Nanobody variants against a bacterial response regulator

The target was a bacterial two-component system response regulator.

Target sequence: MDIKRSLLIIDDEPSITKILEHFLKKDFNVIIKSDGSEGMLWLEEGNHADLIIADLHMPNLSGKEFLKVTKASNLYSEIPIIILSGSDESSERIQCLNLGADDFMVKPFNPMEVHAKINAILRRAKRYS

Starting nanobody, numbered sequentially along the chain: QVQLVESGGGLVQAGGSLRLSCAASGFTVSDYAMAWFRRAPGKEREFVAAILKIEGLTFYTDSVKGRFTISRDHAKNTVSLQMNSLRPEDTAVYYCATTLKSSTWSYWGQGTRVTVSA

All structures and binding outcomes here were predicted by computer rather than measured.

The first variant carried Phe59His, in the binder's CDR2 loop, and its predicted affinity was greatly reduced. Phe59 had rested against the target's Ser37, Met40, Leu61, Glu65 and Val69, whereas the histidine variant could not be placed reliably. Histidine kept a flat ring, but its polar nitrogens probably suited this largely hydrophobic patch poorly.

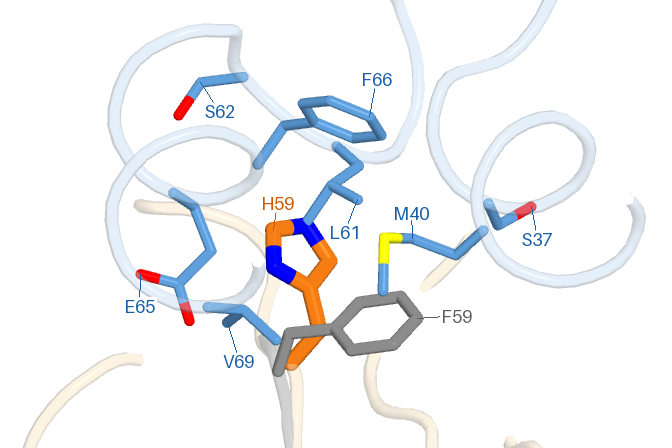
Phe59His laid onto the earlier design's pose, with the old side chain gray, the new one orange, and target residues including Met40, Leu61 and Val69 blue. Dashes in these pictures mark polar contacts in a single prediction; the text follows the consensus of the predictions, so the two can differ.

With Thr104Glu, in CDR3, modelled binding worsened. Thr104 had only grazed the target's Glu38 and Leu41, and the variant's position on the target was uncertain. A likely cause was repulsion between the new carboxylate and Glu38, since like charges need not touch to repel.

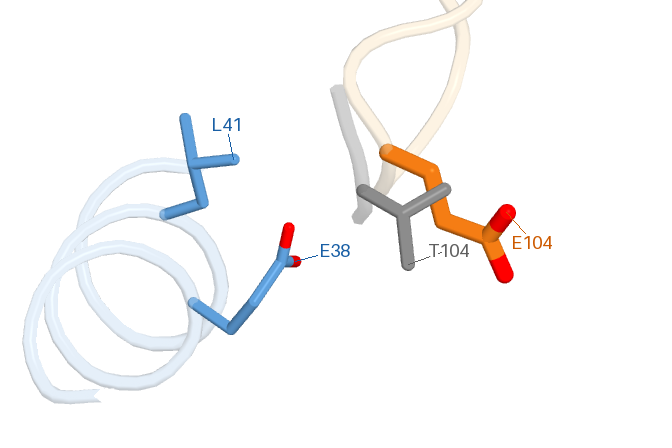
Thr104Glu beside target Glu38 and Leu41.

After Leu57His, in CDR2, the binder was expected to hold the target far more loosely than the starting design did. Leu57 had packed against target Val69 and Ser73, and no dependable complex emerged with histidine. Burying a polar ring against valine would mean shedding water with little in return, which may explain the loss.

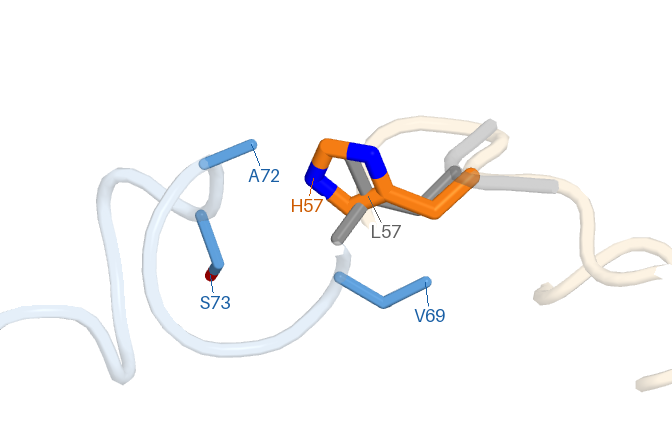
Leu57His with target Val69, Ala72 and Ser73.

When introduced into CDR2, Glu55Ile severely impaired predicted binding. Glu55 had lain along the target loop of Ser73, Asn74 and Leu75, hydrogen bonding to Ser73 and to the backbone of Asn74. The variant had no well-defined fit, plausibly because a hydrocarbon side chain could make neither bond.

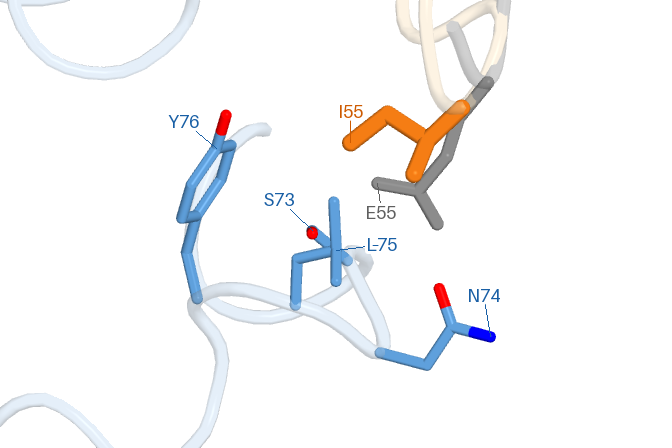
Glu55Ile with target Ser73, Asn74, Leu75 and Tyr76.

Computed affinity fell sharply after Trp105Val, in CDR3. Trp105 had done two jobs, hydrogen bonding to target Ser37 and covering Leu41 on the same helix. The valine's contacts could not be assigned, but it lacked both the broad ring and the hydrogen bond donor, so it probably did neither job well.

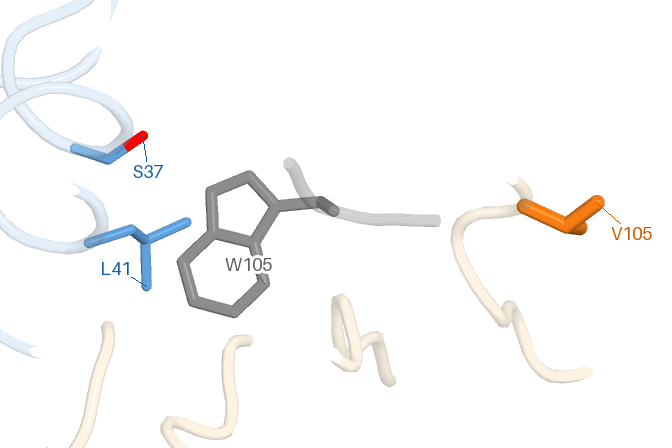
Trp105Val laid onto the earlier design's pose, with target Ser37 and Leu41.

Predicted binding with Glu55Thr became much worse. The glutamate's bonds to target Ser73 and Asn74 gave way to an unresolved interface. Threonine could hydrogen bond in principle, so the result suggested that polarity alone was insufficient, and that glutamate's reach or charge mattered.

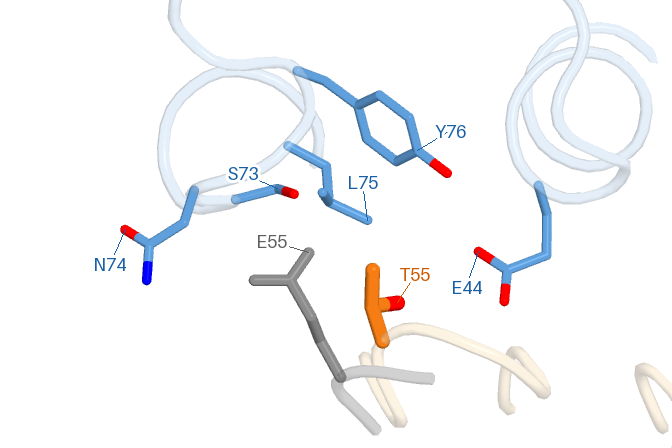
Glu55Thr with target Glu44, Ser73, Asn74 and Leu75.

After Thr104Arg, the binder was predicted to hold on about as tightly as the starting design, which remained the best design so far. Arginine, like threonine, merely brushed target Glu38 and Leu41, and it formed no salt bridge despite the opposite charge nearby. Elsewhere, binder Glu55 lost its packing against target Leu75 at little apparent cost.

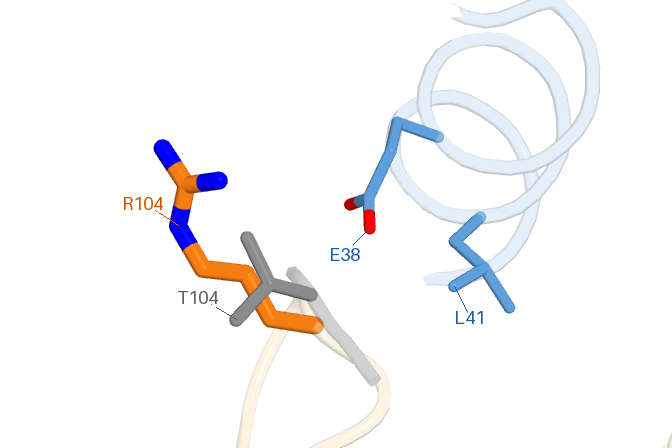
Thr104Arg beside target Glu38 and Leu41.

When introduced into CDR3, Thr99Asn greatly improved modelled binding, and this variant became the best design so far. Asparagine kept threonine's packing on target Leu41 and added a hydrogen bond to Glu45, probably because its amide could reach farther than the hydroxyl. Other binder residues also gained contacts: Leu52 with target Met40, Ser103 with Trp42, and Lys53 through a salt bridge with Glu45. Binder Glu55 ceased to pack on Leu75. The benefit may therefore have come from a closer fit along the target helix as well as from the new bond.

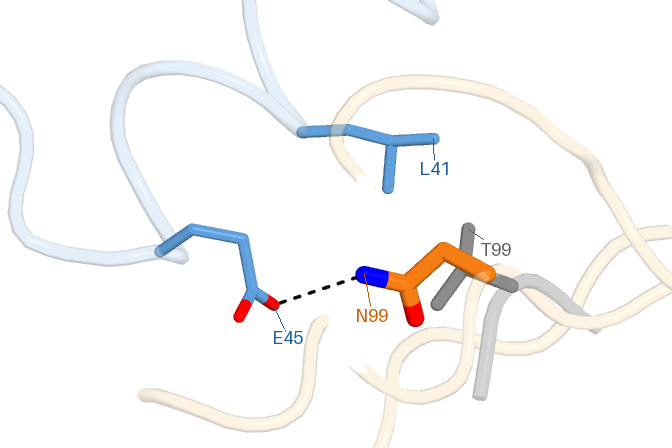
Thr99Asn with target Leu41 and Glu45.

Predicted affinity after Asn99Ile, made in that new design, was greatly reduced, so asparagine stayed. Asn99 had engaged both Leu41 and Glu45 of the target, while the isoleucine variant gave no trustworthy arrangement. Isoleucine might have suited the leucine, but it offered the carboxylate no hydrogen bond donor.

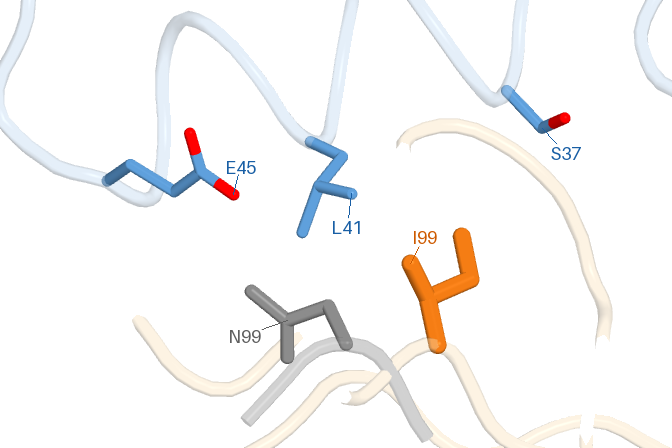
Asn99Ile with target Ser37, Leu41 and Glu45.

Computed binding with Thr104Lys held roughly steady, and the mutation was not kept. In the Asn99 design, Thr104 packed against target Glu38, and lysine did the same without forming a salt bridge. Taken together, the substitutions here suggested that a negative charge was costly but a positive one earned little, perhaps because it remained surrounded by water.

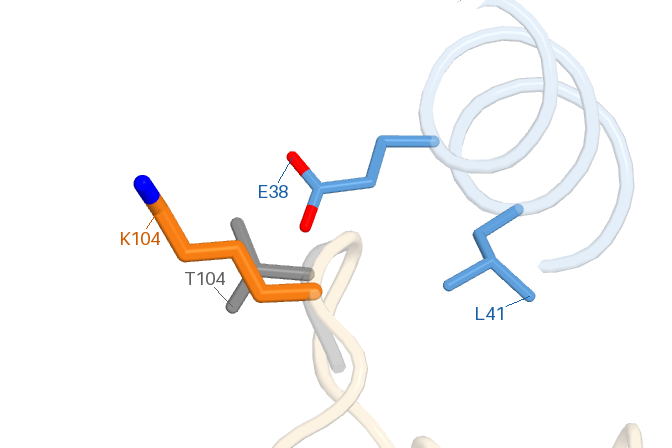
Thr104Lys beside target Glu38 and Leu41.

After Phe59Lys, the binder was expected to grip the target far more loosely than the best design so far. The phenyl ring had covered target Met40, Leu61 and Val69, and with lysine the binding mode was unclear. Placing a charge among those nonpolar side chains was probably unfavorable, in line with the histidine result.

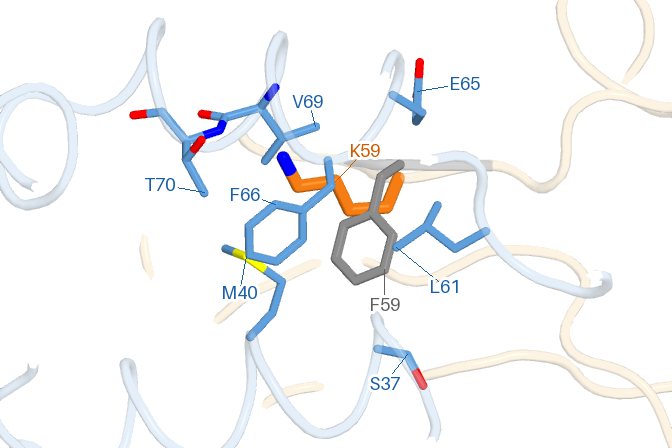
Phe59Lys laid onto the earlier design's pose, near target Met40, Leu61, Glu65 and Val69.

When introduced into CDR1, Ala33Asn improved predicted binding, and it joined Asn99 in the best design so far. Alanine had scarcely reached target Leu41 and Glu44. Asparagine packed against both and hydrogen bonded to Glu45, apparently filling spare room while giving that carboxylate another partner. Meanwhile, binder Glu55 regained its packing on target Leu75 and lost a hydrogen bond to Asn74, although it still bonded to that residue's backbone.

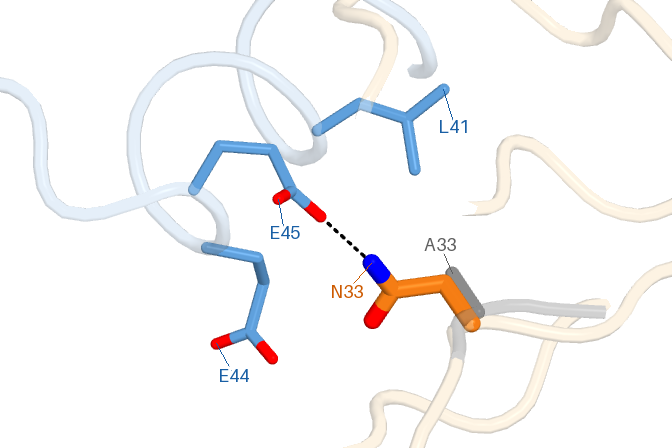
Ala33Asn with target Leu41, Glu44 and Glu45.

Phe59Lys was then tried with Asn33 present, and modelled affinity again dropped steeply. As before, no credible complex replaced the one in which phenylalanine lay on target Met40, Leu61 and Val69. The added CDR1 contacts seemed unable to offset a charge in this patch.

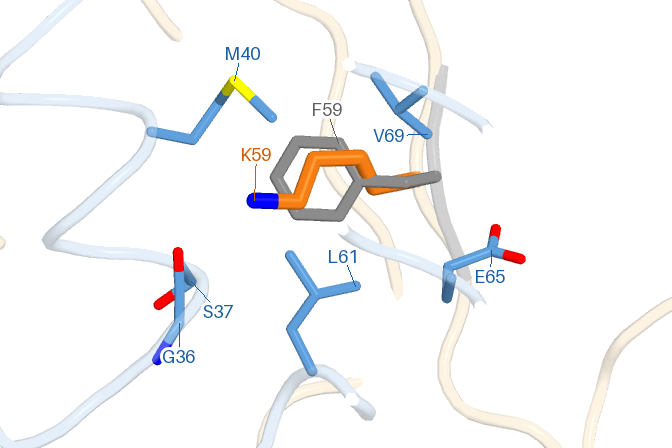
Phe59Lys laid onto the earlier design's pose, near target Ser37, Met40, Leu61 and Val69.

Predicted binding with Phe59Ile stayed about level, and phenylalanine was retained. Isoleucine kept the packing on target Leu61 and Val69 but gave up Ser37, Met40 and Glu65, and the backbone of binder Tyr60 lost its hydrogen bond to Glu65. Set against histidine and lysine, this implied that nonpolar contact with Leu61 and Val69 mattered more than an aromatic ring.

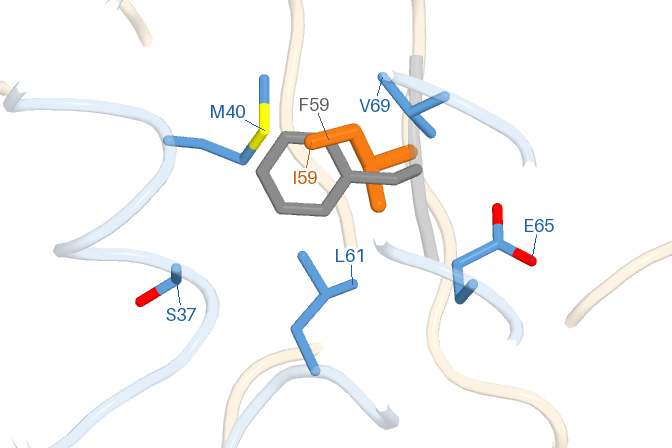
Phe59Ile with target Ser37, Met40, Leu61, Glu65 and Val69.

After Lys101Val, in CDR3, the binder was computed to hold on about as tightly as the best design so far, and lysine stayed. Either side chain made only glancing contact with target Glu45. Indifference to such a change in charge and shape suggested that this position contributed little.

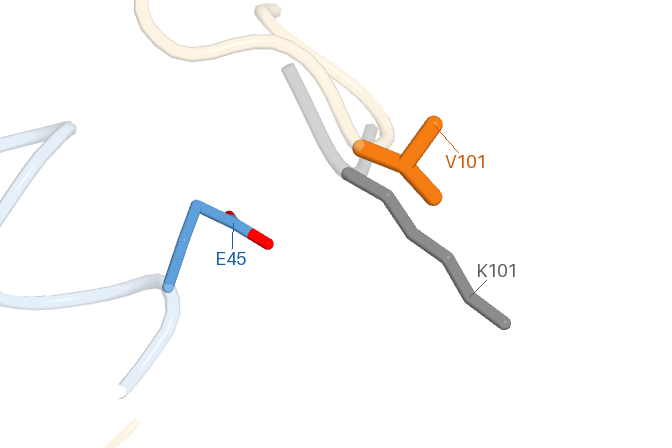
Lys101Val beside target Glu45.

When introduced into this binder, Glu55Ser impaired predicted binding and was not carried forward. Serine gave up the target loop from Ser73 to Leu75 and instead hydrogen bonded to Glu44 through both its backbone and its side chain. Binder Asn33 also stopped packing on Glu44, and binder Phe59 and Tyr60 lost their contacts with target Glu65. The new bonds may have compensated in part, which would explain why serine cost less than isoleucine or threonine had in the starting design.

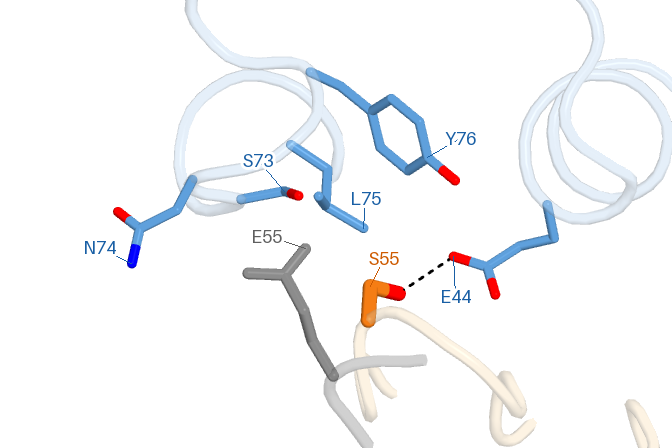
Glu55Ser with target Glu44, Ser73, Asn74 and Leu75.

Expected affinity after Glu55Arg was far lower, and glutamate remained. Where Glu55 had bonded to target Ser73 and the Asn74 backbone, arginine's contacts could not be established. Its bulkier, positive end group donates hydrogen bonds rather than accepting them, so it was probably a poor match for that loop.

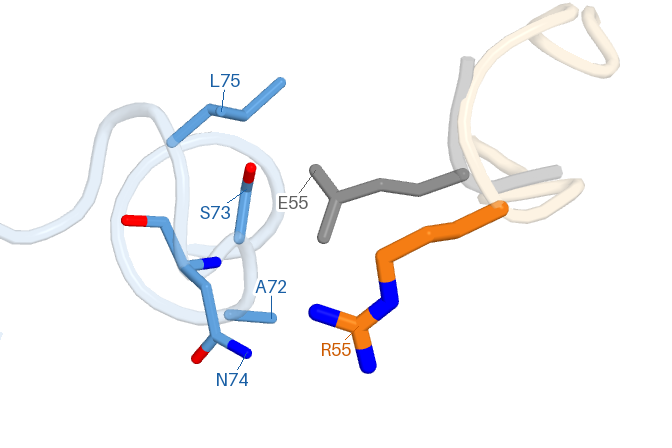
Glu55Arg with target Ala72, Ser73, Asn74 and Leu75.

The best design overall combined Ala33Asn and Thr99Asn, and it was predicted to bind far better than the starting nanobody.

Final sequence: QVQLVESGGGLVQAGGSLRLSCAASGFTVSDYNMAWFRRAPGKEREFVAAILKIEGLTFYTDSVKGRFTISRDHAKNTVSLQMNSLRPEDTAVYYCATNLKSSTWSYWGQGTRVTVSA

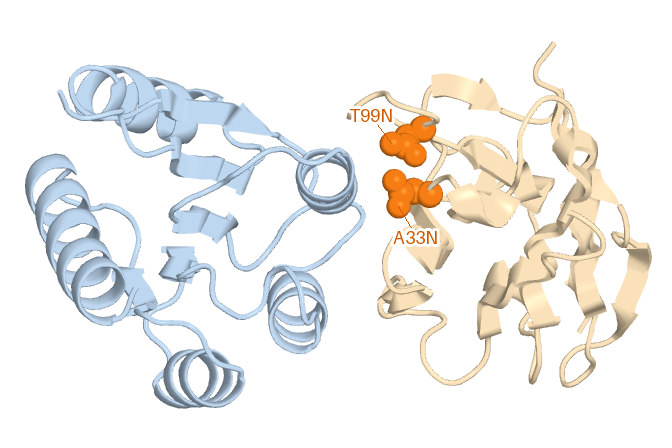
The whole final complex, with the target pale blue, the binder pale orange, and the side chains changed by Ala33Asn and Thr99Asn as orange spheres.

Against this target, the predictions favored asparagine at binder positions 33 and 99, where each packed on target Leu41 and hydrogen bonded to Glu45, together with tryptophan at 105 against Ser37 and Leu41. In CDR2, they favored hydrophobic side chains near target Val69, namely leucine at 57 and phenylalanine or isoleucine at 59, and glutamate at 55 to bond with the loop at Ser73 and Asn74. Binder Lys53 and Lys65 formed salt bridges with target Glu45 and Glu65, respectively, but their importance went untested.

The predictions argued against histidine at binder position 57 or 59, lysine at 59, isoleucine at 99, valine at 105, and every replacement tried for Glu55. Positions 101 and 104 appeared more tolerant, provided that 104 did not bring a negative charge close to the target's Glu38.